A loop glutamate lay at the heart of this site on the Pasteurellaceae tRNA1(Val) (adenine(37)-N6)-methyltransferase, salt-bridged to a lysine in the starting nanobody's CDR3.

Target sequence: MSGFQFKQFNVQHDHCAMKVGTDSILLGAWVALAQVRSVLDMGCGSGLLALMAAQRLSQHYASEQDKNYRISAIEIDPAAAQQAQQNVRRSKWADKIQVVQQDLTAFAADTNARFDLIVANPPYFAAGVACRDLTRQTARYATPENSHLHWLQLAQKMLNPNGRIAFVLPFEAAEQLLQQLEHTALCCTKRTEVITKQGKPPQRLLVEFRLAKSAVRPLTVNEQITIYQRDNRYHQDFIDLTKAFYLKF

Starting nanobody: QVQLVETGGGLVQPGGSLRLSCTASGFTFGKSGMNWVRQAPGKGLEWLSSIFPVFDFTLYADSVKGRFTISRDNAKNTLYLQMNSLQPDDTAVYFCAKTGVRNLNPVLGYWGQGTQVTVSS

This is the structural model for those sequences.
């Protein structure tokens, strides 16, 4: 049995190609929730991002008269979707999260739903790059229909006018995606570099997109987060961001 | 290189309709964001509508929503704007524009020469 225990929920991931990892935790803690009442977790895997969103939204609206929010979590793999459903059922927020087993392109084509926040930790689509998990590498090759740009275009179609899309990507993949925004109606509004160890170059980007207004575009906010100090202790950036989730913070 | 040629402008009475066309060449039309923009006499540029790949995702300015319809035919490399319920303040030069990227954000990078639409009695 393989899983991860957080302060308020547990995630089992035995049947998921992607295990609970720092990238999803960073994304789930980093996204802004102001005025968010509907969330889509694209390619949810174990349901980690959906559960993180539920925890944060329940607290965000705890003292409000209207406490309603809804989270949709979409996953194509049957075993992963079933595991996400089990993780959701065991949690405090089972009535707020709907897990749907479906292909993302088909879901986007069929749904009339729109979302205030869309999050994704998409699989890596880098051709020719060796990966420690060979089964995930061989199952997720880059194609026109299975690319970061395609995922962004699917999210665009399902986005509420004032909504936001948030991805976590390898640094180079994110930079390449940002150069492809001409194929979308989106602009990048926040770009956060993730530095694994102080003094090293960033290895990930957290990126936020919004629908562009034709006349005026906001400047992209640029930030950095460091996970480890040079001496391998956790950096205060990471502690402050994730302490609502990790047991040891 | 990128070429965009607008046609279909003209004189029309208030309440009338026109359909503008924009023939495109020099890029992969079906994978590009395409836009309609107008410039009324003595005024700045006003974005009207955009269409993007994957499900022909469309956006409209509030000023034209419900009256104007953007569409395209990828086999003919042609963008269209159907304009209904035209009023005198719709009088303008209408431009077709292709989305590009500048400083990692989308911009209207390539423009046609425009076609005149005049709405008058």
């Amino acid at each position: 049995m393989s899983g991860f225990q957080f302060k308020q929920f547990n995630v089992q991931h035995d049947h998921c190609a992607m295990k609970v990892g720092t990238d999803s935790i960073l994304l789930g803690a980093w996204v802004a929730l102001a005025q968010v009442r509907s969330v889509l977790d694209m390619g949810c895997g174990s349901g980690l991002l959906a559960l993180m969103a539920a925890q944060r939204l329940s607290q965000h609206y705890a003292s409000e008269q209207d406490k309603n929010y809804r989270i949709s979590a979409i996953e194509i793999d049957p075993a992963a979707a079933q595991q996400a459903q089990q993780n959701v059922r065991r949690s405090k927020w089972a009535d707020k999260i709907q897990v749907v087993q479906q292909d993302l392109t088909a879901f986007a084509a069929d749904t009339n739903a729109r979302f205030d926040l869309i999050v994704a930790n998409p699989p890596y689509f880098a051709a020719g790059v060796a990966c420690r998990d060979l089964t995930r590498q061989t199952a997720r090759y880059a194609t026109p229909e299975n690319s970061h740009l395609h995922w962004l275009q699917l999210a665009q179609k399902m986005l509420n006018p004032n909504g936001r899309i948030a991805f976590v990507l390898p640094f180079e993949a994110a930079e390449q995606l940002l150069q492809q925004l001409e194929h979308t109606a989106l602009c990048c509004t926040k770009r956060t570099e993730v530095i694994t160890k102080q003094g090293k170059p960033p290895q990930r980007l957290l990126v936020e997109f919004r629908l562009a207004k034709s006349a005026v575009r906001p400047l992209t906010v640029n930030e950095q987060i460091t996970i480890y100090q040079r001496d391998n202790r956790y950096h205060q950036d990471f502690i402050d961001l994730t302490k609502a989730f990790y047991l040891k913070f | 290189q990128v070429q965009l040629v607008e046609t279909g402008g003209g004189l029309v009475q208030p309440g009338g309709s026109l359909r503008l066309s924009c023939t495109a060449s020099g890029f992969t039309f079906g994978k590009s964001g395409m836009n309609w923009v107008r410039q009324a006499p003595g005024k700045g540029l006003e974005w009207l509508s955009s269409i993007f790949p994957v499900f022909d995702f469309t956006l409209y300015a509030d000023s034209v929503k419900g009256r104007f319809t953007i569409s395209r035919d990828n086999a003919k490399n042609t963008l269209y704007l159907q304009m209904n319920s035209l009023q005198p303040d719709d009088t303008a030069v209408y431009f077709c524009a292709k989305t590009g990227v500048r400083n990692l954000n989308p911009v209207l990078g390539y423009w046609g020469q425009g076609t005149q639409v005049t709405v008058s009695s």

That pair was target Glu182 and binder Lys98, numbered sequentially along each chain rather than by an antibody scheme. All structures and binding outcomes here were predicted from modeled interfaces, not measured. Each candidate added mutations to the parent, the best nanobody at that point, and they were carried forward only where stated.

## Candidate 1: F52P+L59D

In CDR2, Phe52 rested on the target loop at His183, Thr184 and Ala185, while Leu59 grazed Ala185. The pair of mutations was predicted to be strongly deleterious. No reliable pose emerged; proline may have distorted CDR2, or aspartate may have suited the nonpolar surface poorly.

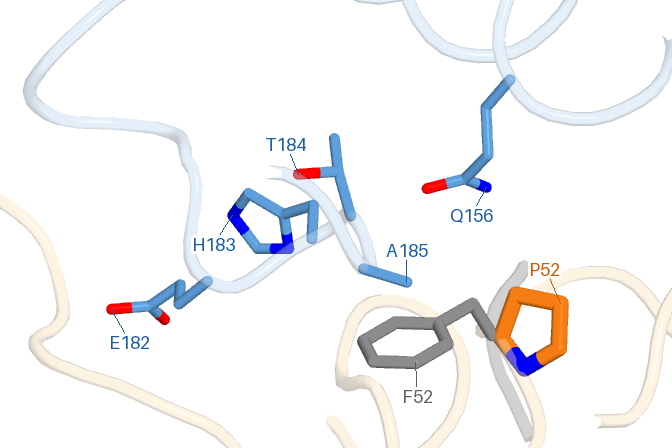
F52P laid onto the parent's pose near target His183, Thr184 and Ala185, with the old side chain gray, the new orange and target residues blue. Dashes in these pictures mark polar contacts in a single prediction; the description keeps to bonds found in a majority of the models.

## Candidate 2: G33A+F52W

These mutations enlarged CDR1's Gly33, which brushed target Glu182, and the Phe52 ring lying on the same target loop. The change was computed to be highly unfavorable. The binder could not be placed confidently, perhaps because the added bulk crowded that loop.

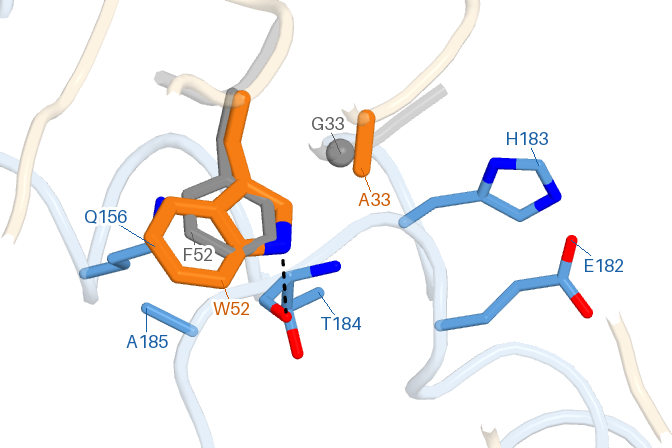
G33A+F52W beside target Glu182 through Ala185.

## Candidate 3: G33H+F57Y

Histidine replaced Gly33 beside target Glu182, and a hydroxyl was added to Phe57, which contacted target Gln156, Lys157, Ala185 and Leu211. This candidate badly underperformed in silico. Its pose was uncertain, leaving crowding by histidine and burial of the hydroxyl both plausible.

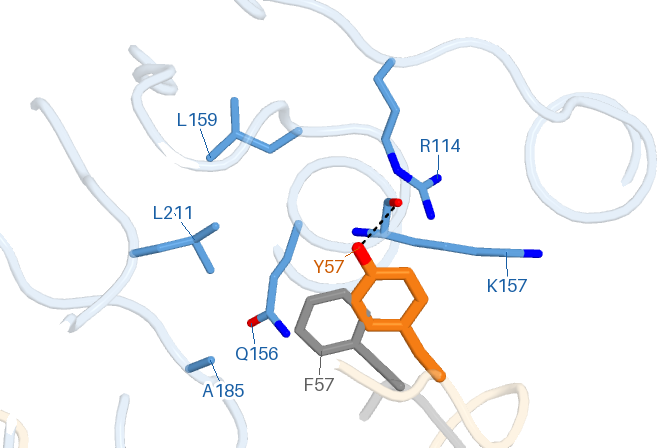
F57Y among target Gln156, Lys157, Ala185 and Leu211.

## Candidate 4: F55D+T99H

Binder Phe55 lay against the target's helical residues Ala108, Ala109, Leu154 and Lys157, and Thr99 met target Glu182. The mutations were expected to reduce affinity sharply. No dependable complex formed. Burying aspartate in a largely hydrophobic patch was probably costly, though histidine could also have contributed.

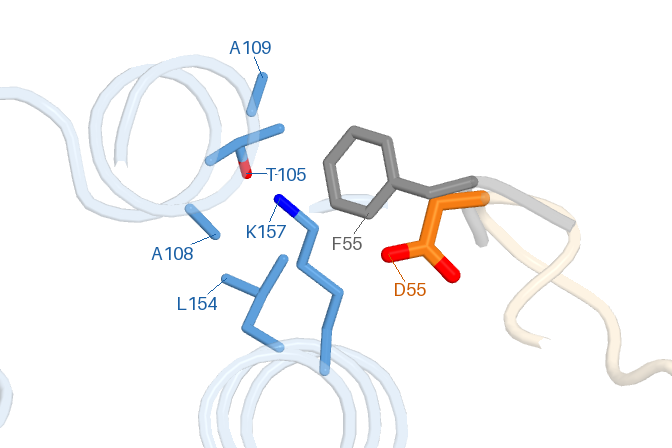
F55D on the parent's pose, with target Ala108, Ala109, Leu154 and Lys157.

## Candidate 5: K31E+G33S

In CDR1, the Lys31 backbone hydrogen-bonded to target His183, and Gly33 skimmed target Glu182. Replacing both was predicted to be severely damaging. The model settled on no convincing pose; the new acid may have repelled Glu182, or serine may have lacked room.

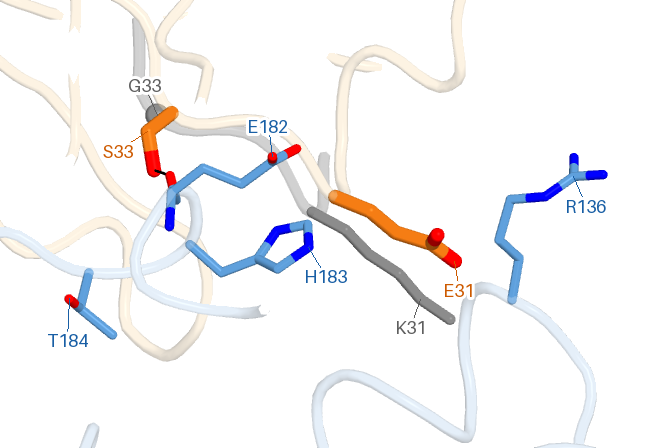
K31E+G33S near target Glu182 and His183.

## Candidate 6: F52L+T99A

Leucine replaced the ring covering target His183 through Ala185, and alanine replaced the threonine against target Glu182. The result was computed to be very unfavorable. Without a trustworthy pose the cause stayed open, though branched leucine might not fit where a flat ring had.

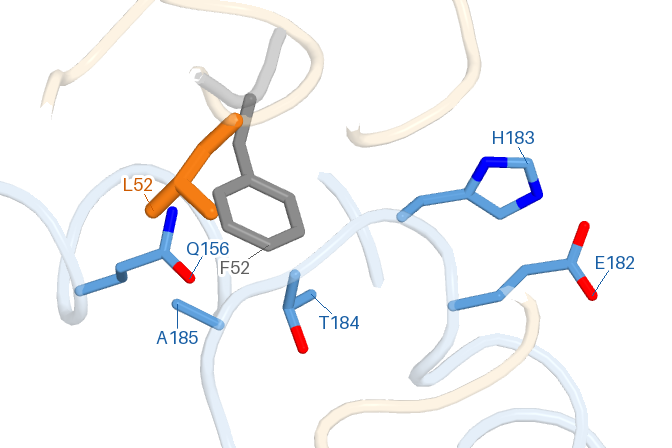
F52L overlaid on the parent's pose by target His183, Thr184 and Ala185.

## Candidate 7: G33R+F52Q

Gly33, at the edge of target Glu182, became positively charged, while Phe52, on the adjoining target residues, became polar. This was predicted to be highly deleterious. No binding mode was resolved, suggesting that any attraction to Glu182 failed to offset arginine's bulk or the lost ring.

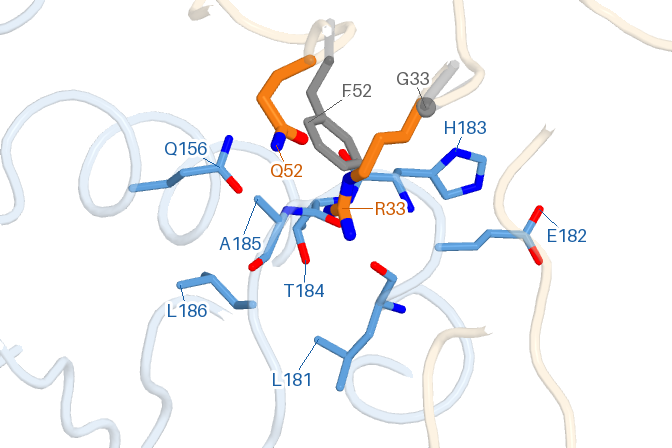
G33R+F52Q placed on the parent's pose along target Leu181 through Leu186.

## Candidate 8: P53S+G100Y

Binder Pro53 lightly touched target Gln153 and His183, as Gly100 did target Glu182. The candidate underperformed in silico. Ser53 only grazed Gln153 and Tyr100 remained peripheral. Binder Val101 gained target Gln179, but Asn105 lost its hydrogen bond to the target's Cys188 backbone, possibly reflecting a shift in CDR3.

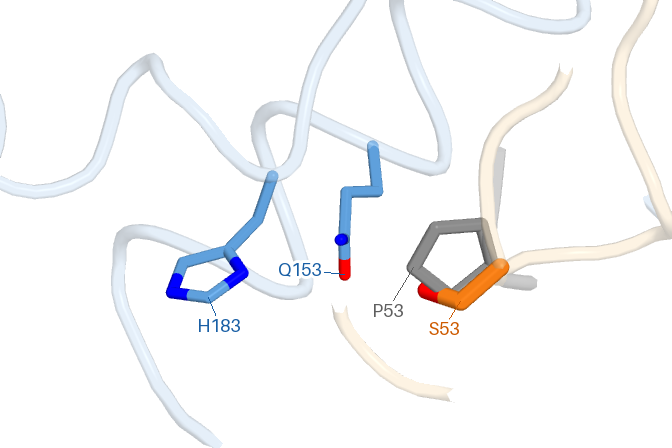
P53S beside target Gln153 and His183.

## Candidate 9: T99S+L104Y

In CDR3, Thr99 leaned on target Glu182 and Leu104 on target Leu178. The mutations were predicted to be beneficial, and this candidate became the parent.

Ser99 retained its contact. Tyr104 kept target Leu178, reached Arg191, hydrogen-bonded to Glu175 and paired backbones with Cys188. Binder Asn105 traded its Cys188 bond for packing against target Cys187. Tyrosine likely suited this spot by offering a ring to the leucine and a hydroxyl to the acid, although it was not tested alone.

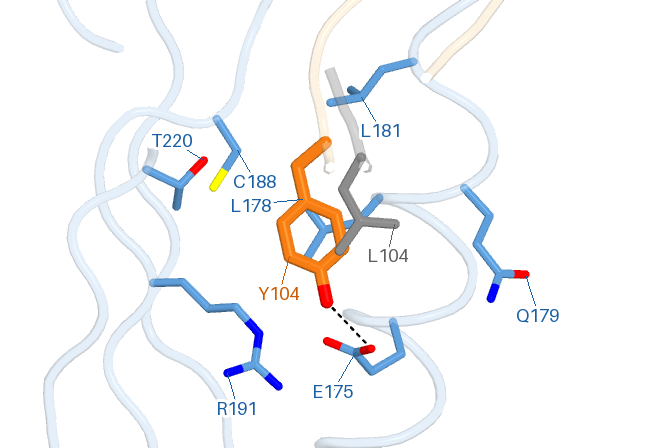
L104Y with target Glu175, Leu178, Cys188 and Arg191.

## Candidate 10: N103G+N105Q

Binder Asn103 just reached target Thr220, and Asn105 sat against target Cys187. The change was computed to be favorable and was carried forward. Gly103 and Gln105 kept the same partners, so the contacts did not explain the gain; glycine may have eased the CDR3 turn.

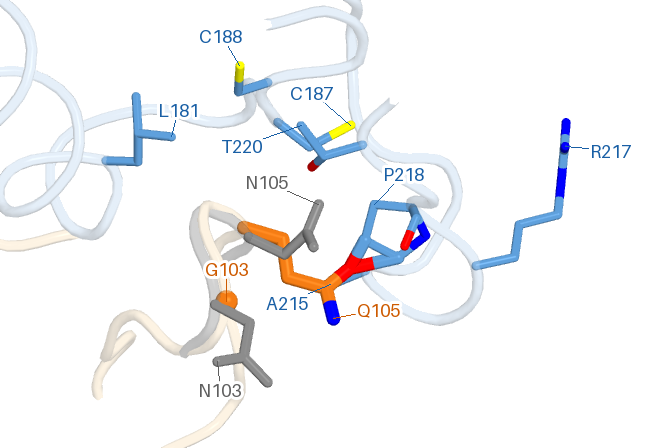
N103G+N105Q near target Cys187, Cys188 and Thr220.

## Candidate 11: F52A+G100V

Phe52 still covered target His183, Thr184 and Ala185, while Gly100 made glancing contact with target Glu182. This pair was expected to enhance affinity and joined the parent.

Ala52 kept Thr184 and Ala185, and Val100 stayed marginal. Binder Gly33 gained a backbone-to-backbone hydrogen bond with Glu182, and framework Trp47 gained packing against target Ser214 and Ala215. Tyr104's backbone bond was lost, as were contacts from Val54 to target His150 and Pro106 to target Leu186. The small alanine plausibly let the target loop approach CDR1, though valine's share was not isolated.

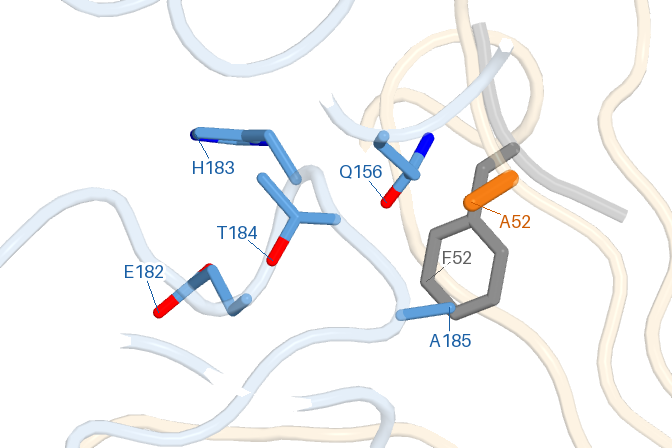
F52A facing target Glu182 through Ala185.

## Candidate 12: A52L+F57D

Binder Ala52 touched target Thr184 and Ala185, and Phe57 spanned target Gln156, Lys157, Ala185 and Leu211. Mutating them was predicted to be very damaging. No credible pose remained. Leucine may have crowded the loop, while aspartate removed a broad nonpolar surface.

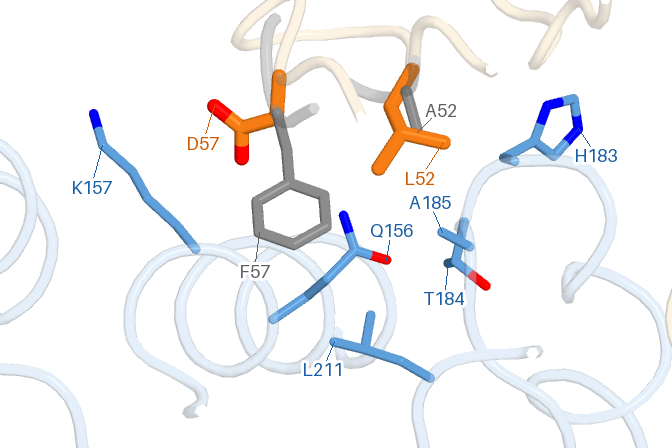
A52L+F57D with target Lys157, Thr184, Ala185 and Leu211.

## Candidate 13: S99T+V100T

Threonine replaced both Ser99, which rested on target Glu182, and Val100, which scarcely reached it. The change was predicted to be neutral, and the parent stayed. Both contacts persisted, although binder Gln105 lost its packing and hydrogen bond with target Cys188. These conservative swaps apparently mattered little.

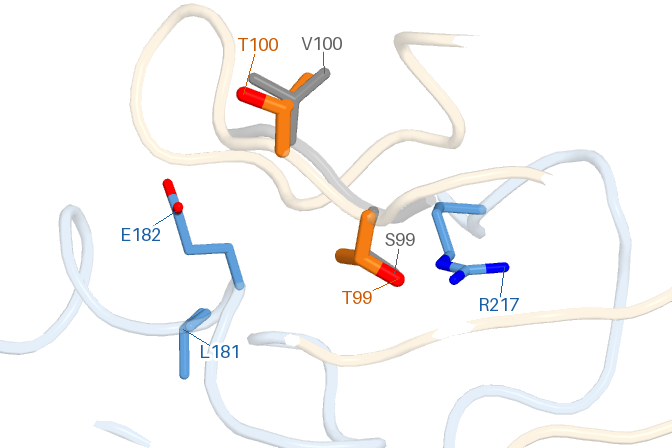
S99T+V100T near target Leu181 and Glu182.

## Candidate 14: P53Y+P106A

Binder Pro53 now lay against target His183, its backbone hydrogen-bonded to target Gln156, while Pro106 contacted target Leu181 and Cys187. The candidate underperformed by a wide margin in silico. Tyr53 kept only His183 and Ala106 only Leu181. Binder Ala52 lost target Ala185, and Phe55 lost target Ala108 and Ala109. Either proline may have been holding its loop in shape.

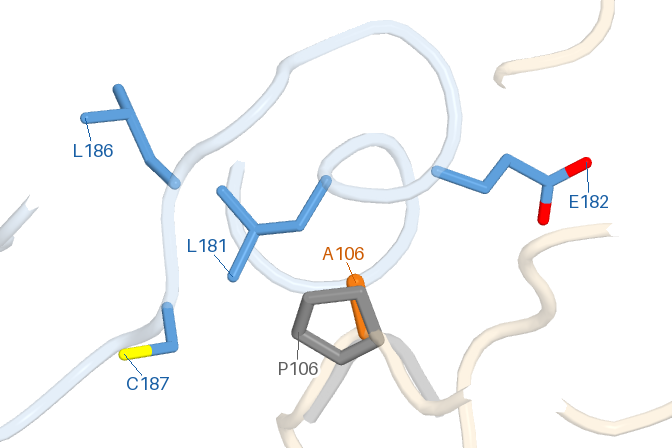
P106A beside target Leu181 and Cys187.

## Candidate 15: L59A+V101Y

Binder Leu59 now met target Leu211 and Lys213. Val101 nestled among target Gln179, Leu181 and Glu182, its backbone hydrogen-bonded to the last. The mutations were expected to reduce affinity greatly. The complex could not be modeled confidently; tyrosine may have overfilled valine's niche, or alanine may have sacrificed useful packing.

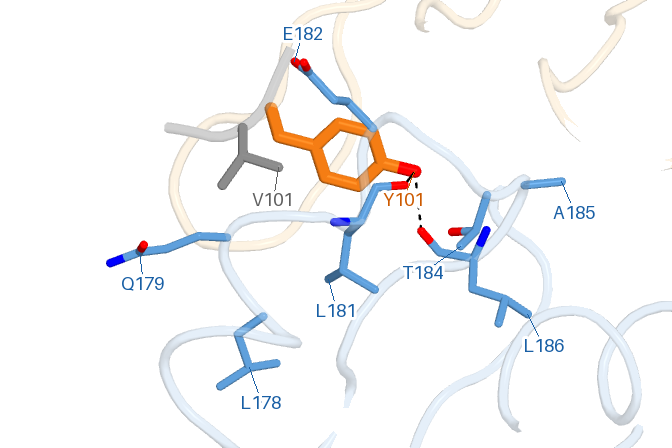
V101Y among target Gln179, Leu181 and Glu182.

## Candidate 16: V54L+P106L

Binder Val54 touched target Gln153, and Pro106 sat on target Leu181 and Cys187. The two leucines were predicted to be tolerated, leaving the parent in place. Leu54 kept its partner, and Leu106 added target Glu182, Ala185, Leu186 and a backbone hydrogen bond to Arg217. Binder Gln105 gained Cys187, but Phe55 lost target Ala108 and Ser99 lost Glu182, so gains and losses may have canceled.

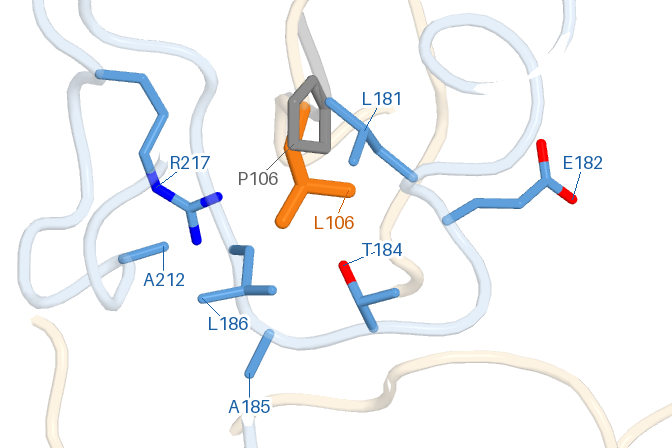
P106L with target Leu181, Ala185, Leu186 and Arg217.

## Candidate 17: A52G+S99G

Glycine replaced Ala52, on target Thr184 and Ala185, and Ser99, on target Glu182. This was computed to be strongly unfavorable. Gly52 held no consistent contact, and Gly99 hardly reached Glu182. Binder Pro53 lost its bond to target Gln156, and Phe55 exchanged target Ala108 and Ala109 for Gln153. Lost packing and added flexibility probably unsettled CDR2.

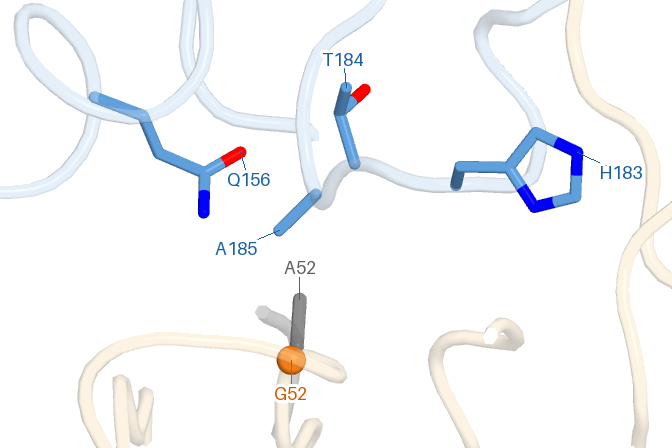
A52G near target Gln156, Thr184 and Ala185.

## What the predictions favored

The best design was candidate 11, carrying F52A+T99S+G100V+N103G+L104Y+N105Q. It far outperformed the starting nanobody in silico, with a confidently modeled interface.

Final nanobody: QVQLVETGGGLVQPGGSLRLSCTASGFTFGKSGMNWVRQAPGKGLEWLSSIAPVFDFTLYADSVKGRFTISRDNAKNTLYLQMNSLQPDDTAVYFCAKSVVRGYQPVLGYWGQGTQVTVSS

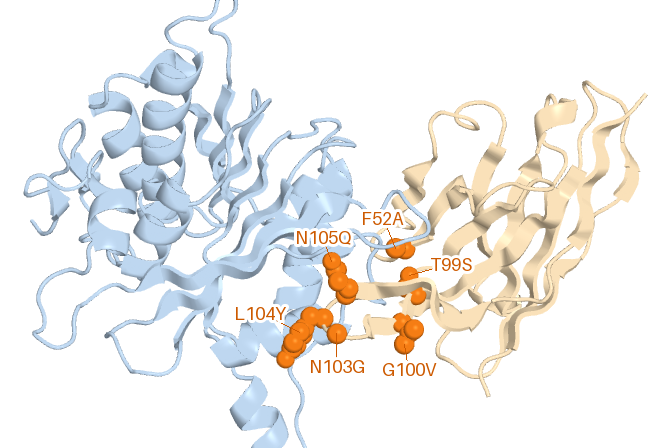
The final complex, with the target pale blue, the binder pale orange and side chains that differ from the start as orange spheres.

Mutations always came in pairs, so preferences at single positions remained inferences. The predictions favored a close fit around the target's Glu182 loop: binder Lys98 for the salt bridge, glycine at 33, serine or threonine at 99 and compact valine at 101. Alanine served best at 52, where phenylalanine was also workable.

On one flank, the models favored binder Phe55 and Phe57 against the target's helices and nearby nonpolar residues, supported by Pro53 and Leu59. On the other, they favored a hydrogen-bonding aromatic at 104 for target Glu175 and Leu178, alongside Gly103 and Gln105. In the final model, that glutamine hydrogen-bonded to target Thr220 and the Cys188 and Pro218 backbones. Binder position 106 accepted proline or leucine.

The predictions argued against any side chain at binder position 33, acids at 31, 55, 57 or 59, bulky rings at 99 or 101, replacing Pro53, and trimming 106 to alanine. At 52, glycine, proline, leucine, glutamine and tryptophan appeared only in candidates computed to be strongly unfavorable.